A binder for this site on a bacterial cobalamin-dependent protein faces a problem of mixed chemistry. Two helices and a loop expose hydrophobic side chains among polar and positively charged ones, so covering the former risks stripping water from the latter. The structures and binding outcomes described here were computed, not measured.

The target sequence: MKSQTLRLVNQLLSGNQDSAWDIVEEALQKGASSLDIYESLLTPAMYYIGTLWEKNIVTVADEHVATTTCDYVLTRYGFYKEMTSESKKEYGKVMLFCLEEEQHFIGLKMVSLLFEEHGFDTRFLGADLPKEAAEVMAKDWQPDIVALSASISYHLDQLPQYVNMLEDLNPKPITLVGGRLIATNHVASTILEKAKQMPSLNELNEWLLRYKKGVDIHVDA

The starting minibinder, of 63 residues: VSERRRRELFAAAAAVFRAAEANGDSDPILLEFLDLLEGFSGDSEEDIERFLEEAEELADRLR

The predicted pose of the binder on its target:
């Protein structure tokens, strides 16, 4: 998987959509699961690209090319999964967005695809969503779960505003928070008494399996 | 890091990626490149020169 990841970094930075997809397809032919694709291939590739950018080896434009190319690959993977599985969207509605000024949406798109694989009806709102817009959509669509993403560079006072807004909704959704914000900010941990932290897709997958058991038990009882 | 040095650093990294793409037996060299990248800070001219030299050596091992 590490050599495939570095080959993928090259294709992402070059904007080579078909070649980047061929690497994902190669992994699928070798029996890779969705979690293998997300956690062992795409996530590390994007982390290495971020490292190259932080170390001033690539430009912001190079990083944008890589992000756009990765977005293509994920979209194509989503269609691949939709065509090869039956999903009745029976486990509820999930609204997903990145907080205002948060532009890094690739991780949340993988979260969205994982929810779809688990039989949820998703609405992916993308990056940089103001609180007021999130509130309007949440009131209108009434999701059962809201998954939001923030990075360590985000202001501490913005996350509580979103979480408190979601807590005040009726019906109240389950709020999930992803990203590195929680691991590196002790103040944010007190806010997470109201929201569930999901530090990885593996932990999210385990949580979803337990959540679905709770739904199945209530239906059977 | 100046714009000229950034372009040199990127060119060196790209050379490793291109050499690895052309050579099916590239995994050990790519792992060495990852170690080089993790150790790179760009805080001094000496650090930049070491990165450029080691990246070129890695790319040459594939040729």

Binder helix 1 lay against the target's N56–T59 loop and first helix, while binder helix 2 ran from target K2 to K55. Each trial mutated the incumbent, the best design so far.

## Trial 1: Three positions on helix 2

Predicted binding after D27S, L31W and L34Q was on par with the incumbent's. Binder D27 had hydrogen-bonded to target S3, L31 had packed against target K2, and L34 against target L6 and Y48. Their replacements kept none of this, Q34 only grazing target M1. Binder F17 and L37 now reached target Y48, perhaps compensating.

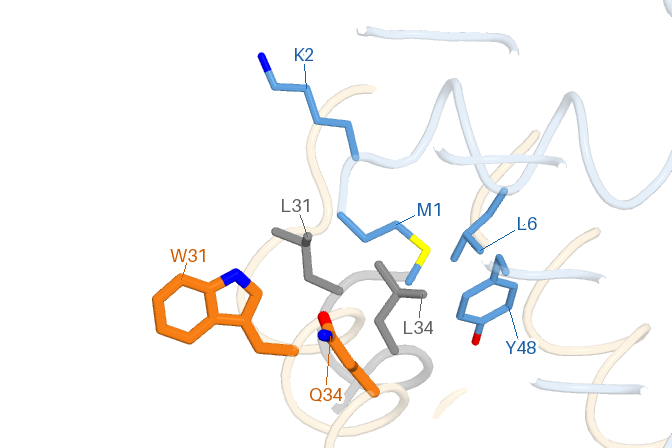
L34Q and L31W beside target M1, K2, L6 and Y48, with old side chains gray, new ones orange and target residues blue. The close-ups each come from a single predicted structure, whose polar contacts are dashed; the text goes by what most predictions agree on, which may be fewer bonds.

## Trial 2: Position 9

The L9V variant was predicted to bind less tightly than the incumbent. Binder L9, in helix 1, had rested on target I57; with valine, no reliable binding arrangement emerged. Valine is shorter and less suited to helices, so either reach or helix stability may have suffered.

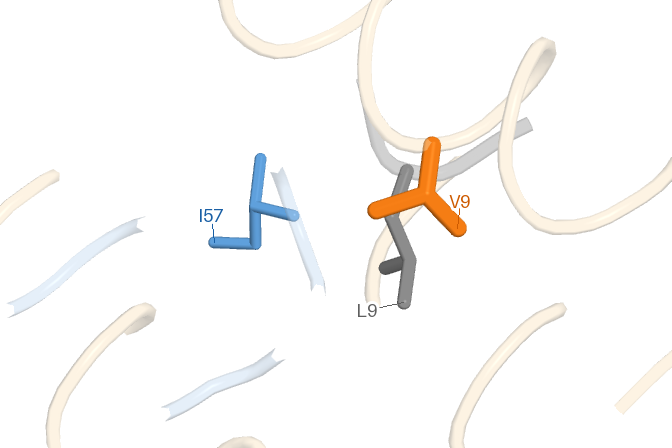
L9V beside target I57.

## Trial 3: Positions 6, 17 and 27

For R6F, F17V and D27H, the forecast was weaker binding. Binder R6 had lain along target N56, I57 and T59, and binder F17 against target V9, N10 and L52. The variant could not be placed confidently, and the effects of changing these contacts and the bond to target S3 were inseparable.

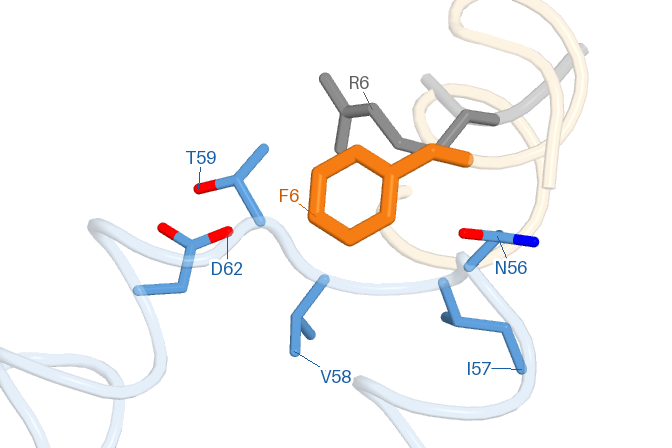
R6F overlaid on the incumbent's pose, near target N56, I57, T59 and D62.

## Trial 4: Positions 17, 21 and 37

With F17L, E21D and L37F, the modelled interaction was disfavoured, and its geometry became uncertain. Binder E21 had hydrogen-bonded to target N10 and Q11, which a shorter aspartate might not reach. Binder L37 had packed against target L52, its backbone bonding to K55. Losing the ring at binder position 17 was another possible cause.

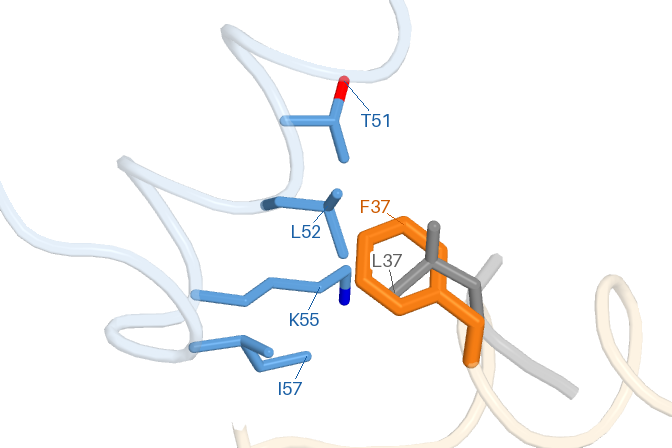
L37F beside target T51, L52, K55 and I57.

## Trial 5: Positions 10, 36 and 37

Binding after F10L, L36A and L37F was predicted to be worse than the incumbent's. Binder F10 had covered target I57 and V58, whereas binder L36 had no stable contact. A ring at binder position 37 may have crowded target L52, but no dependable complex was available to show this.

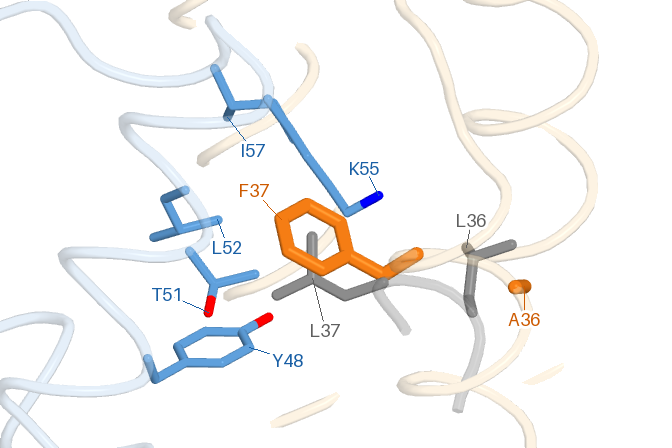
L37F and L36A near target Y48, T51, L52 and K55.

## Trial 6: Positions 9, 17 and 40

The variant carrying L9R, F17Y and F40A was expected to bind less tightly, and found no convincing orientation. Binder L9 and the loop residue F40 had both leaned on target I57. Charging one and truncating the other plausibly weakened that hydrophobic cluster, obscuring any effect of the tyrosine hydroxyl.

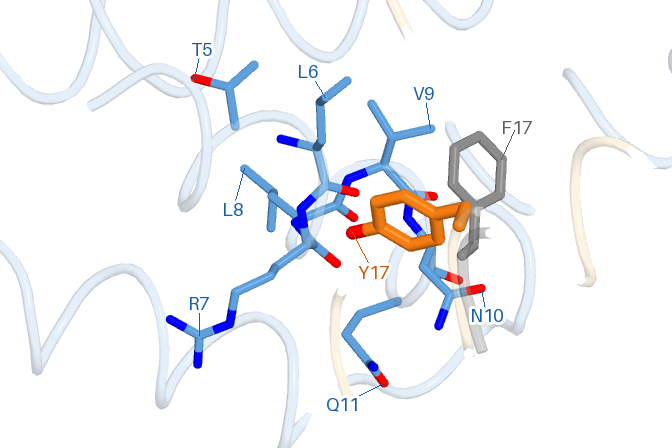
F17Y overlaid on the incumbent's pose, near target L6, V9 and N10.

## Trial 7: Positions 34, 37 and 51

The prediction for L34P, L37F and F51L was poorer binding. Binder L34 and L37 had met target L6, Y48 and L52, while F51, in helix 3, had only brushed target I57. Proline lacks the amide hydrogen a helix needs and may have distorted helix 2, although the unresolved pose left this conjectural.

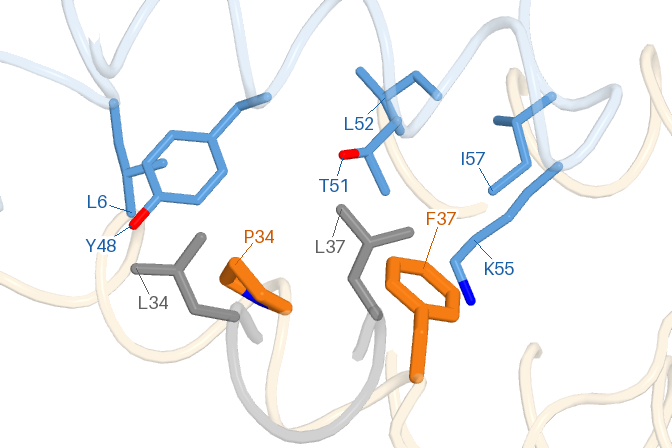
L37F and L34P overlaid on the incumbent's pose, near target L6, Y48 and L52.

## Trial 8: Positions 6, 21 and 27

Under R6F, E21K and D27M, the computed interaction was disfavoured, with no trustworthy pose. Binder R6 had adjoined the target loop, and both acids had made hydrogen bonds. Removing those acids and adding a lysine probably suited a helix bearing target K2 and R7 poorly.

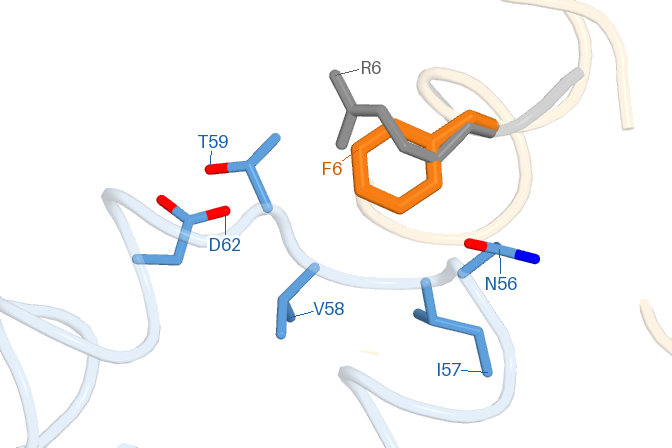
R6F overlaid on the incumbent's pose, beside target N56, I57, V58 and T59.

## Trial 9: Positions 10, 27 and 30

Predicted binding after F10L, D27N and L30F fell below the incumbent's, and the placement was again uncertain. Binder L30 had sat against target S3 and L6, where phenylalanine may have been too bulky. The smaller residue facing target I57 and the neutralized acid beside S3 could also have contributed.

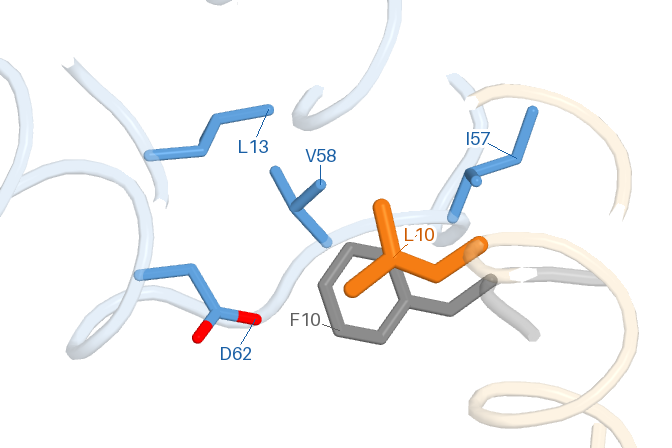
F10L near target L13, I57, V58 and D62.

## Trial 10: Positions 10, 22 and 30

The variant with F10L, A22R and L30A was predicted to bind more tightly and became the incumbent. Binder L10 kept target I57 but released V58, and R22 made no lasting contact. Despite being smaller, binder A30 retained target S3 and L6 and added K2. Binder D27 gained a hydrogen bond to the backbone of target S3, and binder F33 met target L6. Helix 2 may have settled closer, though no mutation could be credited alone.

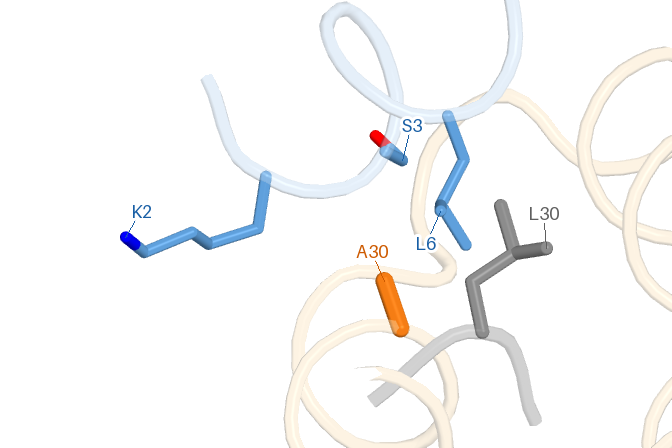
L30A beside target K2, S3 and L6.

## Trial 11: Positions 6, 10 and 27

R6K, L10Y and D27E likely left binding unchanged, by prediction, and were not kept. Binder R6 had by now bonded to the backbone of target I57; lysine touched only N56. Binder Y10 exchanged target I57 for L13 and V58, while E27 bonded to the backbone of target K2 and S3. Gains and losses apparently balanced.

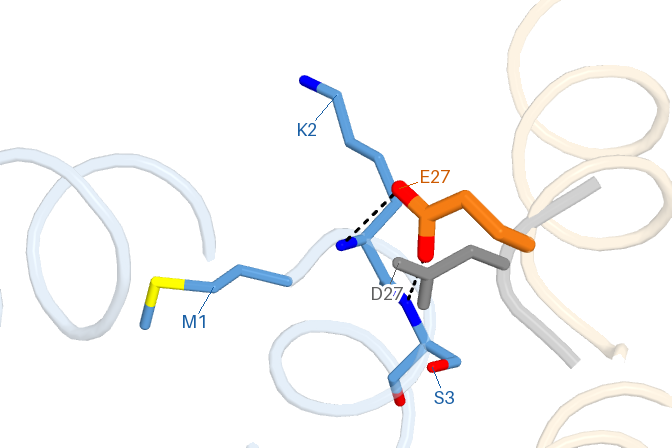
D27E beside target M1, K2 and S3.

## Trial 12: Positions 6, 17 and 21

With R6L, F17V and E21Y, the modelled interaction was strongly disfavoured, and no credible complex formed. In the incumbent, binder R6 held the target loop, F17 covered target L6, V9 and N10, and E21 lay against target R7 and bonded to Q11. The mutations thus threatened contacts all along helix 1.

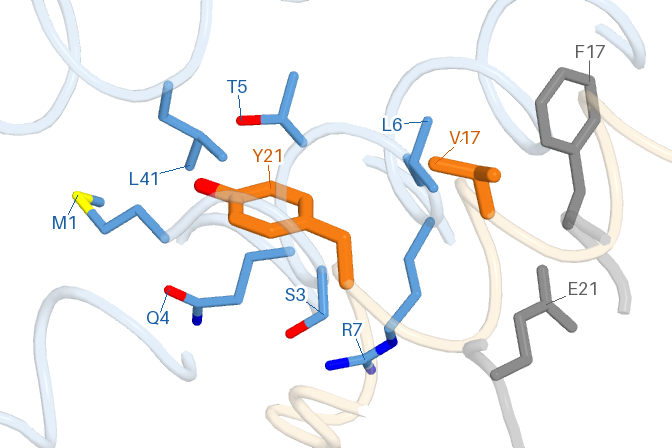
E21Y and F17V overlaid on the incumbent's pose, near target S3, L6 and R7.

## Trial 13: Position 26

Computed binding after S26G matched that of the incumbent, which stayed. Serine and glycine at this binder loop position both merely skimmed target S3, suggesting that the hydroxyl contributed little.

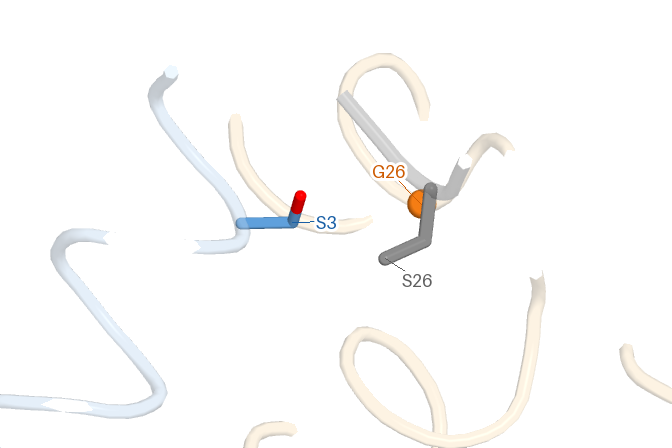
S26G beside target S3.

## Trial 14: Position 17

The F17L variant was predicted to bind far less tightly, and lost any well-defined pose. Binder F17 had spread across target L6, V9 and N10. Because leucine is also hydrophobic, this single mutation suggested that the ring's breadth and flat shape mattered.

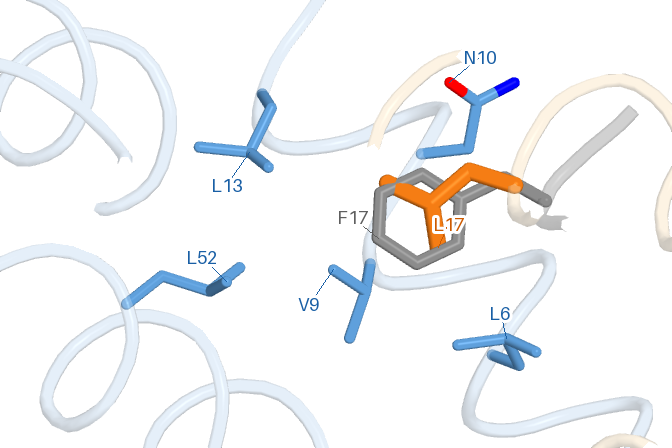
F17L near target L6, V9, N10, L13 and L52.

## Trial 15: Positions 13, 26 and 31

For A13T, S26A and L31E, the forecast was better binding, and all were carried forward. Binder T13 lightly touched target L52 and I57, where alanine had no steady contact, and A26 still skimmed target S3. Binder E31 touched target K2 less than leucine had, but offered a complementary charge. Binder V1 also reached target N56. These small shifts did not clearly explain the gain.

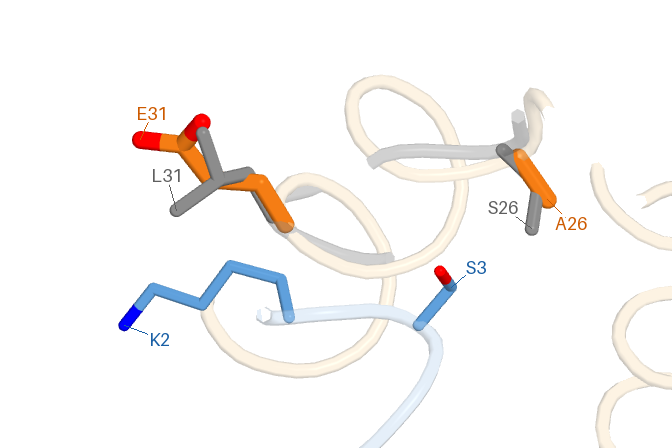
L31E and S26A beside target K2 and S3.

## Trial 16: Position 20

Under A20I, the predicted interaction was favoured, giving a new incumbent. Alanine in binder helix 1 had scarcely reached target L6 and R7; isoleucine packed against both and against S3, probably filling a gap. Binder L34 gained contact with target K2 and L6, while binder F33 left target L6 and binder E38 left target Y47.

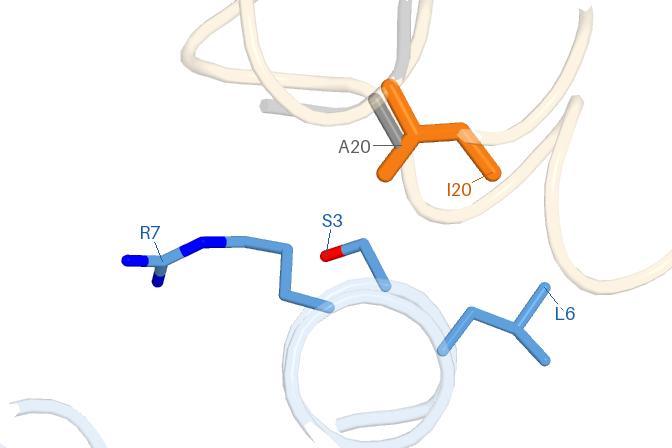
A20I beside target S3, L6 and R7.

## Trial 17: Positions 14, 18 and 23

Predicted binding after A14Q, R18N and N23A was level with the incumbent's, so none was adopted. These binder positions had no steady contacts beforehand, and afterwards only N18 grazed target N10, consistent with their lying outside the main interface.

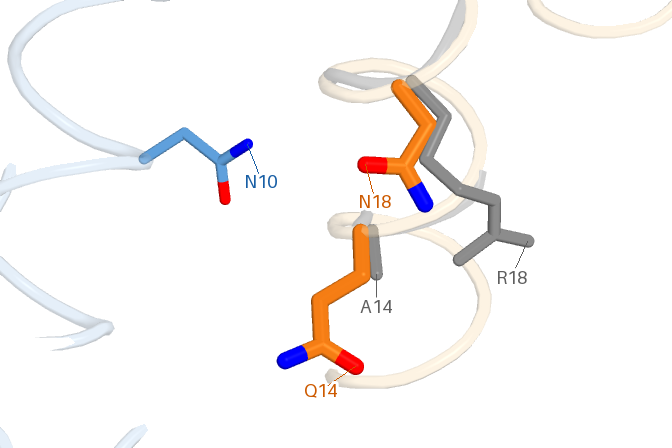
R18N and A14Q near target N10.

## The resulting design

The best design came from trial 16 and carried F10L, A13T, A20I, A22R, S26A, L30A and L31E. It was predicted to bind far better than the start, with a confidently modelled interface.

Its sequence: VSERRRRELLAATAAVFRAIERNGDADPIAEEFLDLLEGFSGDSEEDIERFLEEAEELADRLR

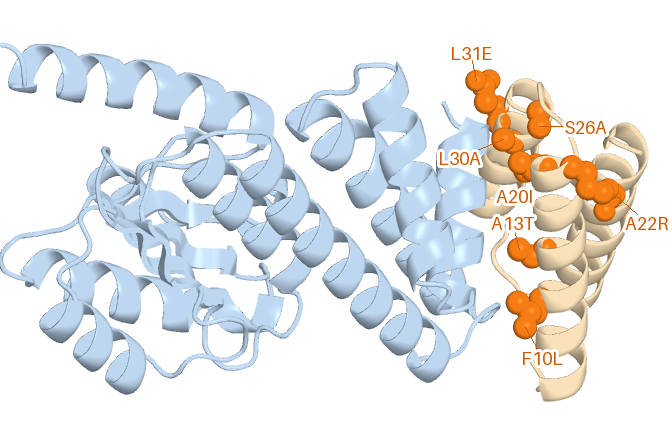
The final complex, with the target pale blue, the binder pale orange and side chains that differ from the start as orange spheres.

The predictions favoured fitted hydrophobic packing in two regions. Against the target's first helix, they preferred phenylalanine at binder position 17 and isoleucine at 20. Around target I57, they preferred leucine at binder position 9, accompanied by L10, F40 and F51. Single mutations supported the choices at 9, 17 and 20, making L9V and F17L the clearest changes to avoid.

Evidence elsewhere came from combined mutations. It favoured a small residue at binder position 30, facing target K2, S3 and L6, and leucine at 37, against target T51 and L52. It cautioned against phenylalanine at either position, and against proline at 34.

At the polar margins, the best model paired binder E21 with target R7 in a salt bridge, bonded binder D27 to target S3, and set binder E31 beside target K2, although position 27 also tolerated serine or glutamate in combination. Binder R6 bonded to the backbone of target I57, and the backbone of binder L37, E38 and F40 held target K55. Hydrophobic replacements for binder R6, and every replacement tried for E21, appeared only in variants predicted to bind worse.